# Fitting a helical minibinder to TrbH

How can a helix hold on to a β-sheet where greasy side chains, charged groups and exposed backbone lie side by side? Covering nonpolar surface is generally favorable, but every polar group stripped of water needs a new partner. That was the problem posed by our target, the conjugal transfer protein TrbH from Luteibacter yeojuensis.

The target sequence: MSVRWLALATTLGVAACSPVKQPARSVADGDPLRTAVVTDIVETMIAMYAPGVTPLAPARAMGGPFETALLGALRGRGYDVLITPGRGAAFDCHVDVLEGPVYRVVVSVGDSRLSRLWVVKGGEAYAGGAWAYRE

The starting minibinder, 72 residues long: SDEEKEAKLLRKMIRIAKKLKKDGKSAKFIKKMAKKEFRKKKDEVGVDVDLIEQYFDDLYEFIEEEDEEEEQ

Computed backbone of the complex, before any changes:
């Protein structure tokens, strides 16, 4: 590869000069929203799905920072979270950014869905409503 | 999916609520407007109107602080 080839690669940086400007308090994957949401999901699931008798089968690859924290917390509370597809309740979770500081958390367990709104205000995360349940 | 449609409708209603709140409209007025909009879209979106009203009942007190950027 010639030196001119490398010089061309350097000039490409002009087109991609937009750093990720997630808000300076990018809490969607950060501390206050993630920690609060993970805790809330785990407590809600314990109330509805007994850990010792409800094995969880992830419905998709769940390796992001939020998913890793959630699965770890569920295991820490006694859930059997299957590593491979198995005979557990299908499990999924995602966080939607709605508008400004408002987020929606959706948890799927088997055929049931739970959702809740969250608000980030002043660097703190607050649940904005009761969990909505539907089958 | 119904979840995506619900999120889109919620996004719209939150934007409207922020503007109405900045304009001095009451929580009651905003919820009434939200209920009317959801009823028009009930069959299209597949979203339970009572669920959406519950979301706005619980959220109103938290969204009041969004004038611009935390000017408090």
């Amino acid at each position: 590869m010639s030196v001119r080839w490398l010089a061309l690669a350097t000039t490409l940086g002009v087109a991609a000069c937009s750093p990720v400007k997630q808000p300076a308090r990018s809490v969607a994957d950060g501390d206050p929203l993630r920690t609060a949401v993970v805790t809330d999901i785990v407590e809600t699931m314990i109330a509805m799905y007994a850990p010792g008798v409800t094995p969880l089968a992830p419905a998709r690859a769940m390796g992001g920072p939020f998913e890793t924290a959630l699965l770890g917390a569920l295991r820490g509370r006694g859930y059997d979270v299957l590593i491979t597809p198995g005979r557990g309740a299908a499990f999924d979770c995602h966080v939607d950014v709605l508008e400004g500081p408002v987020y929606r958390v959706v948890v799927s367990v088997g055929d049931s869905r739970l959702s809740r709104l969250w608000v980030v205000k002043g660097g703190e995360a607050y649940a904005g409503g009761a969990w909505a349940y539907r089958e | 999916s119904d979840e995506e449609k619900e999120a889109k409708l919620l996004r719209k209603m939150i934007r409207i609520a922020k503007k109405l709140k900045k304009d001095g409209k009451s929580a009651k007025f905003i919820k009434k407007m939200a209920k009317k909009e959801f009823r028009k879209k009930k069959d299209e979106v597949g979203v339970d109107v009572d669920l959406i009203e519950q979301y706005f009942d619980d959220l109103y007190e938290f969204i009041e602080e969004e004038d611009e950027e935390e000017e408090q």

Nothing here was measured; every structure and every effect was predicted. Each variant was made from the best design so far, which I'll call the parent sequence, and only improvements were carried forward.

## The two helices facing the sheet

We began in helix 1, with Leu10 to Glu and Arg11 to Met. Both original residues rested against target Leu98, and Arg11 hydrogen-bonded to the backbone of target Val97 and Leu98. Following these mutations, the complex was predicted to be less stable. No reliable pose emerged; either adding charge beside a leucine or losing those hydrogen bonds could have been responsible.

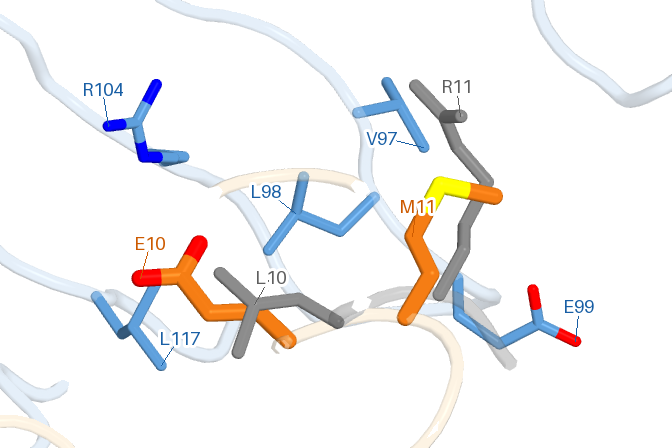
Leu10 to Glu and Arg11 to Met near target Val97 and Leu98, with old side chains gray, new ones orange and target residues blue. In every panel, a dashed line is a polar contact in that particular model; a bond that most other predictions lack is treated as absent in the text.

Next came Glu4 to Arg and Glu6 to Ile. Glu4 only grazed target Arg104, whereas Glu6 formed salt bridges with target Arg104 and Arg134. Through this pair the binder was modified, and its predicted affinity fell. Its placement became uncertain, plausibly because it now offered less negative charge to those arginines.

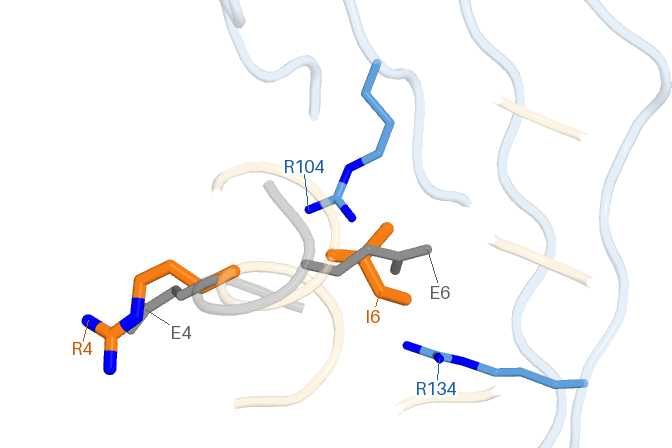
Glu4 to Arg and Glu6 to Ile, laid onto the earlier pose, near target Arg104 and Arg134.

Another variant combined Ile14 to Ser, Gln54 to Arg and Leu59 to Ile. Ile14 covered target Leu98, Glu99 and Val102. In helix 3, Gln54 brushed target Ala130, while Leu59 touched target Leu117 and shared a backbone hydrogen bond with target Gly128. Assuming the binder acquired all three, the complex was expected to be less stable. There was no trustworthy pose, so lost nonpolar bulk at position 14 was only one possible cause.

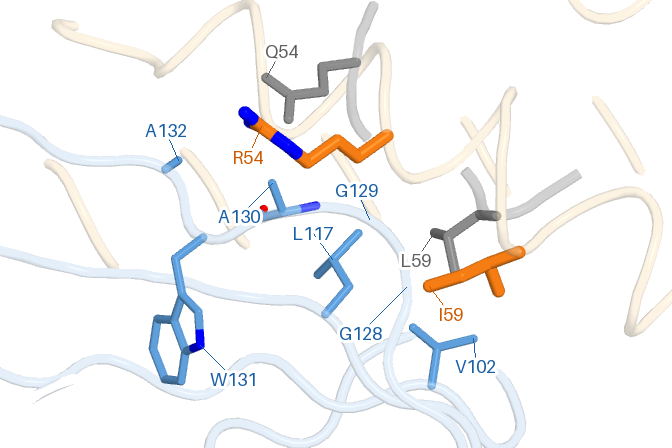
Gln54 to Arg and Leu59 to Ile near target Leu117, Gly128 and Ala130.

Then came Ala7 to Lys and Asp58 to Glu. Ala7 skimmed target Asp96, Leu98 and Arg104, and Asp58 lay against target Gly129. Carrying both, the binder was predicted to be no different from the parent sequence. Glu58 kept the old contact and Lys7 gained a salt bridge to target Asp96, perhaps offset by Glu3 losing its backbone hydrogen bond to target Arg104.

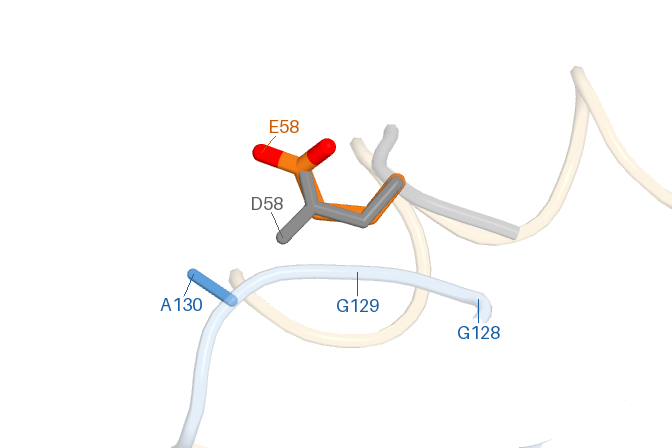
Asp58 to Glu near target Gly128, Gly129 and Ala130, with the old binder laid onto the new pose.

What about Lys5 to Gly, Asp58 to Val and Phe62 to Met? Lys5 had no lasting contact, Asp58 met target Gly129, and Phe62 covered target Val119, Tyr126 and Gly128. Following these mutations, the modelled complex was more stable, and this became the parent sequence. The binder shifted, putting Val58 against target Val102, Leu117 and Val119, and Met62 against target Pro101. Asp48 gained a salt bridge to target Arg134, while Tyr55 and Leu59 drew away from target Leu117. Valine probably suited that nonpolar patch, although no mutation was tested alone.

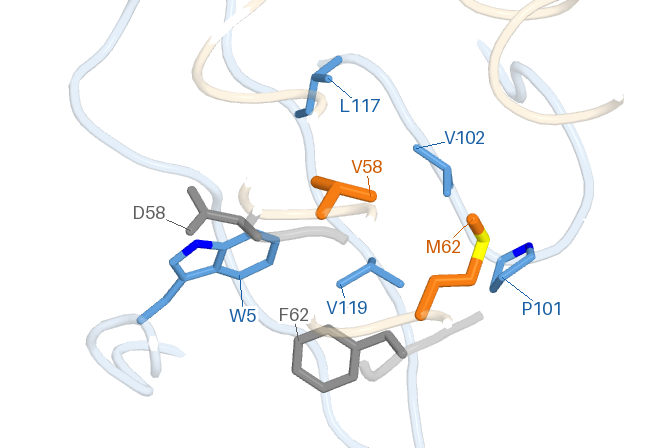
Asp58 to Val and Phe62 to Met near target Pro101, Val102, Leu117 and Val119, with the old binder laid onto the new pose.

Back in helix 1, Ala7 to Tyr and Leu10 to Tyr replaced residues that respectively grazed and pressed against target Leu98. It was through these tyrosines that the binder changed, and its computed affinity fell sharply. No dependable pose remained; two large rings may have crowded the helix off the sheet.

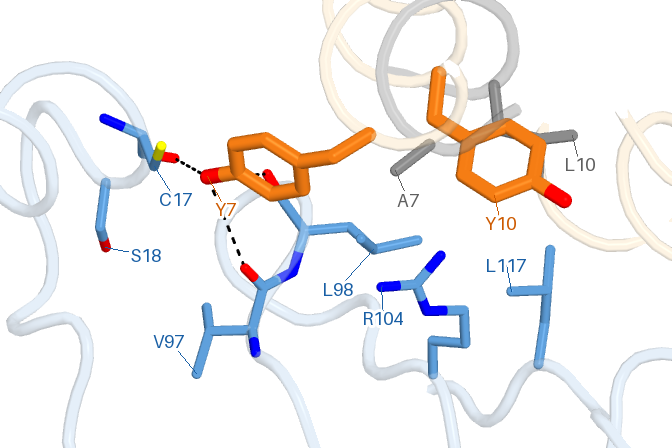
Ala7 to Tyr and Leu10 to Tyr near target Leu98, Arg104 and Leu117.

## The ends of the interface

Glu61 to Ile came alone. The glutamate touched target Trp5 and Val119, and made a salt bridge and a backbone hydrogen bond to target Lys121. Assuming this mutation, the complex was expected to be more stable, so it was kept. Ile61 preserved the hydrogen bond and nestled against target Val119, Lys121 and Tyr126. Nonpolar packing was apparently worth more here than the charge pair.

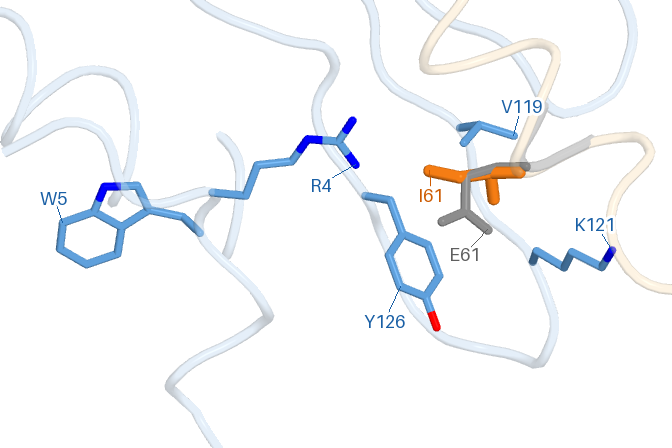
Glu61 to Ile near target Val119, Lys121 and Tyr126.

At the opposite end, Glu3 to Met accompanied Leu10 to Phe. Glu3 hydrogen-bonded to target His94 and Arg104 and touched target Arg113; Leu10 still met target Leu98. Carrying these mutations, the binder was predicted to match the parent sequence. Met3 lay against target Val106 and Arg113, and Phe10 switched to target Leu117, seemingly an even trade of contacts.

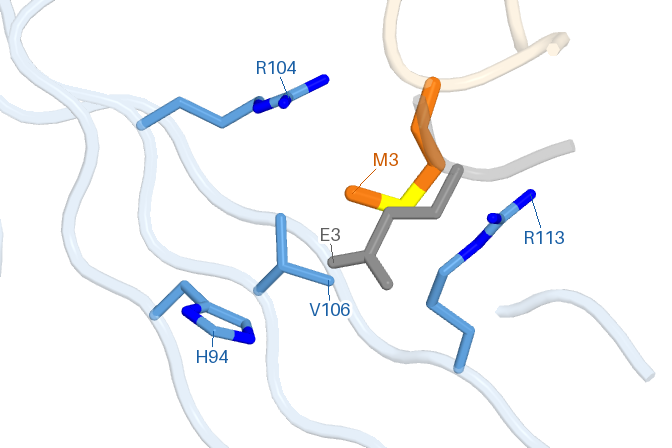
Glu3 to Met near target His94, Arg104, Val106 and Arg113.

## The target's glycine loop and its surroundings

The next variant paired Gln54 to Leu with Glu65 to Tyr. Gln54 by now hydrogen-bonded to the backbone of target Ser115, Leu117 and Ala130, while Glu65 scarcely reached target Lys121. Following these mutations, the predicted complex was far less stable. Tyr65 met target Lys121 and Tyr126, and Leu54 still fitted against the target, but its side chain could not make hydrogen bonds, which probably left backbone groups unsatisfied.

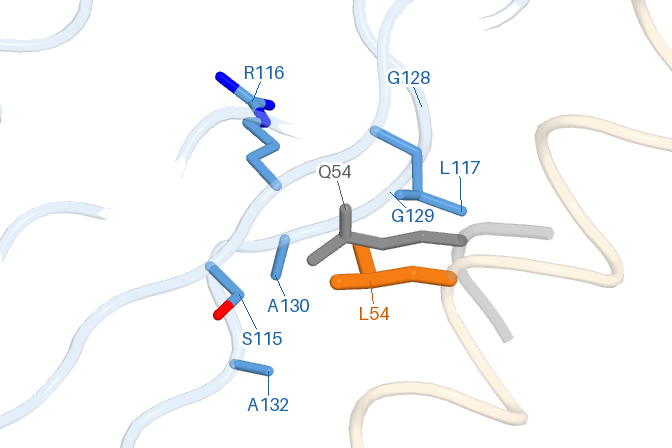
Gln54 to Leu near target Ser115, Leu117 and Ala130.

Arg15 to Lys and Asp57 to Glu followed. Arg15 formed a salt bridge with target Glu99, and Asp57 hydrogen-bonded to the backbone of target Gly129. Through these swaps the binder was modified, and its computed affinity held steady. Lys15 touched target Glu99 and Glu57 touched target Gly128, but both polar links were gone, suggesting that they contributed little.

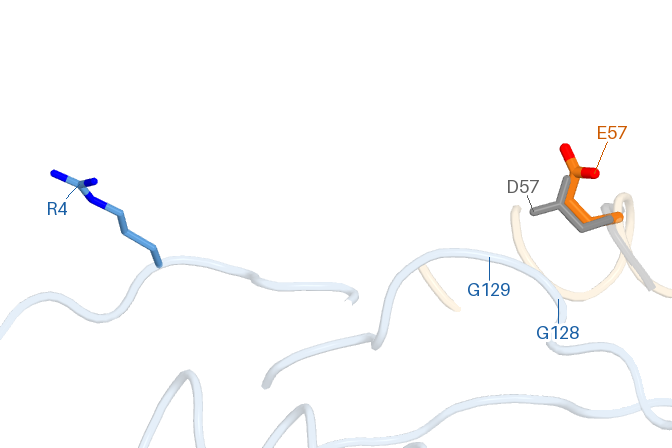
Asp57 to Glu near target Gly128 and Gly129.

Gln54 to Leu returned alongside Glu64 to Asp. Gln54 had its backbone partners, and Glu64 just brushed target Lys121. Assuming the binder acquired both, the complex was expected to be much less stable. Asp64 remained marginal, but the pose shifted, position 54 lost its hydrogen bonds, and Leu51 left target Ser115, Leu117 and Ala132. Two large losses sharing one mutation pointed to the glutamine, without strictly isolating it.

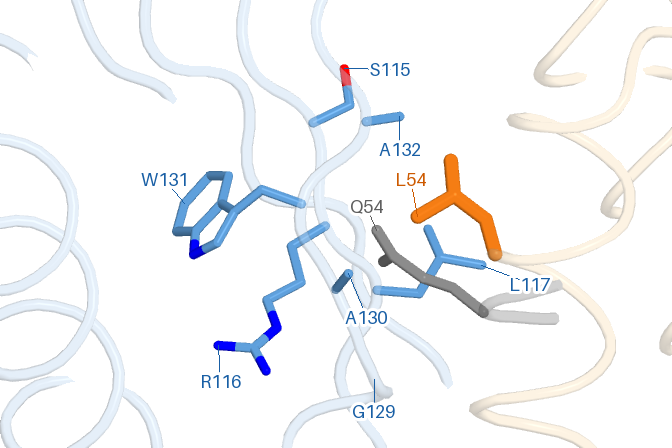
Gln54 to Leu near target Ser115, Arg116, Leu117 and Ala132.

Then Leu10 to Phe and Asp57 to Asn altered the residues meeting target Leu98 and Gly129. Carrying them, the binder was predicted to hold about as well as the parent sequence. Asn57 hydrogen-bonded to the backbone of target Gly128. Phe10 moved to target Leu117 as Val58 lost it, so gains and losses may have cancelled.

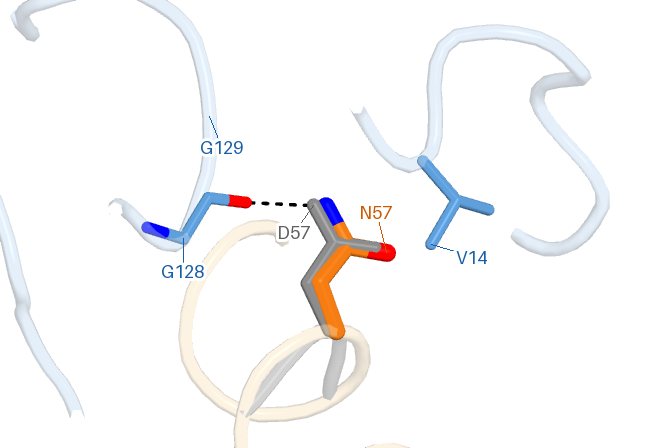
Asp57 to Asn near target Gly128 and Gly129, with the old binder laid onto the new pose.

## The central patch and the periphery

Ile16 to Leu changed a residue with no persistent target contact. Following this mutation, the modelled complex was about equally stable. Leu16 also stayed clear of the target, which likely explained the result.

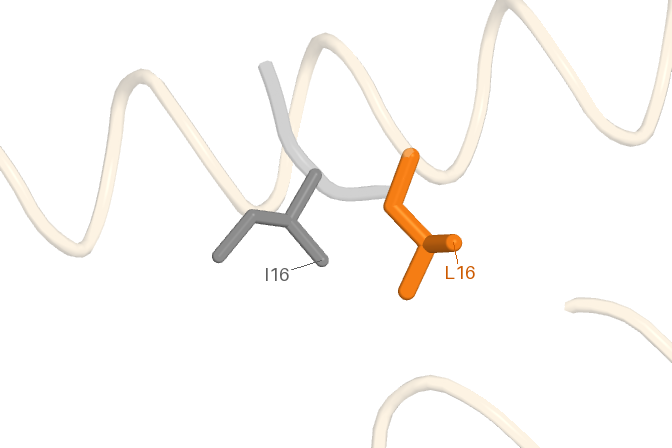
Ile16 to Leu, with no target residue close enough to draw.

Met33 to Glu came with Tyr55 to Leu. Met33, in helix 2, lay off the interface, and Tyr55 hardly reached target Leu117. It was through this pair that the binder changed, and its predicted affinity rose, giving a new parent sequence. Leu55 settled against target Leu117, although Ile61 stopped packing against target Lys121. Leucine probably fitted better, but Glu33, despite lacking steady contacts, could have helped indirectly.

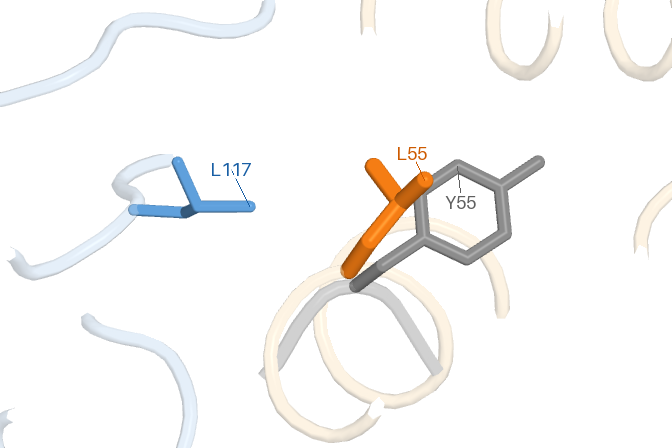
Tyr55 to Leu beside target Leu117.

Leu10 to Phe and Asp57 to Asn then reappeared, the old residues still meeting target Leu98 and Gly129. Assuming this parent acquired them, the complex was expected to be more stable, and both were kept. Asn57 again bonded to the backbone of target Gly128, but Phe10 now spanned target Leu98 and Leu117 without displacing Val58. Elsewhere, Glu3 gained a salt bridge to target Arg134, Glu6 lost its bridge to target Arg104, and Gln54 lost its bond to target Ser115. The pair's value apparently depended on the intervening mutations.

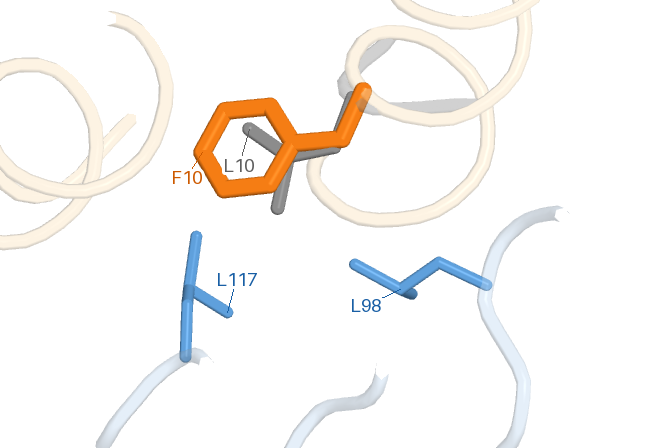
Leu10 to Phe near target Leu98 and Leu117, with the old binder laid onto the new pose.

Lys12 to Thr and Ile16 to Leu involved residues without lasting target partners. Carrying both, the binder was computed to be much like the parent sequence, presumably because neither replacement engaged the target.

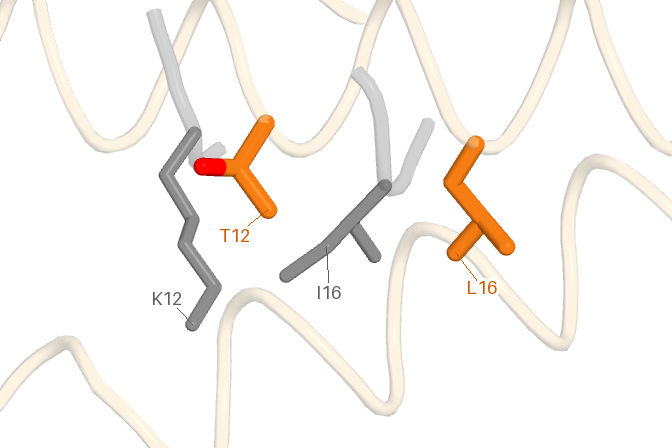
Lys12 to Thr and Ile16 to Leu, with no target residue close enough to draw.

Glu3 to Asp came with Gly46 to Ser. Glu3 bridged target Arg113 and Arg134, and Gly46, in a loop, grazed the latter. Following these mutations, the predicted complex was about as stable as before. Asp3 kept only target Arg113, Ser46 made no steady contact, and Glu6 lost target Arg134. The contacts did not explain why those losses cost so little.

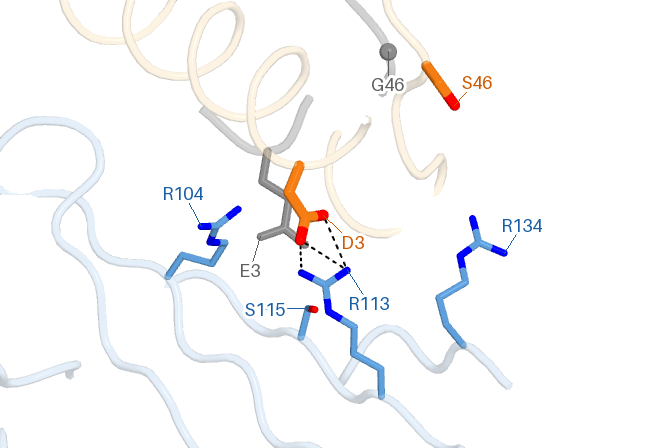
Glu3 to Asp and Gly46 to Ser near target Arg113 and Arg134.

## The whole interface

The best design carried Lys5 to Gly, Leu10 to Phe, Met33 to Glu, Tyr55 to Leu, Asp57 to Asn, Asp58 to Val, Glu61 to Ile and Phe62 to Met. It was predicted to bind far better than the start, with a confidently modelled interface.

Its sequence: SDEEGEAKLFRKMIRIAKKLKKDGKSAKFIKKEAKKEFRKKKDEVGVDVDLIEQLFNVLYIMIEEEDEEEEQ

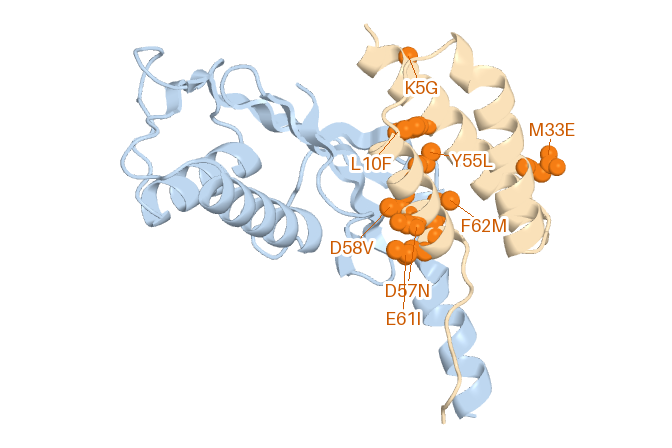
The final complex, with the target pale blue, the binder pale orange and side chains that differ from the start as orange spheres.

So what did TrbH want? The predictions favored nonpolar cover over target Leu98, Val102, Leu117, Val119 and Tyr126, supplied by the binder's Phe10, Ile14, Leu51, Leu55, Val58 and Ile61. They favored hydrogen-bonding side chains against the target's backbone, especially Gln54 and possibly Arg11, and acidic residues at binder positions 3, 6 and 48 facing the target's arginines, though individual salt bridges were dispensable. With the caution that these mutations came in combinations, they argued against leucine at 54, charge at 10, serine at 14, paired tyrosines at 7 and 10, and stripping negative charge from 4 and 6.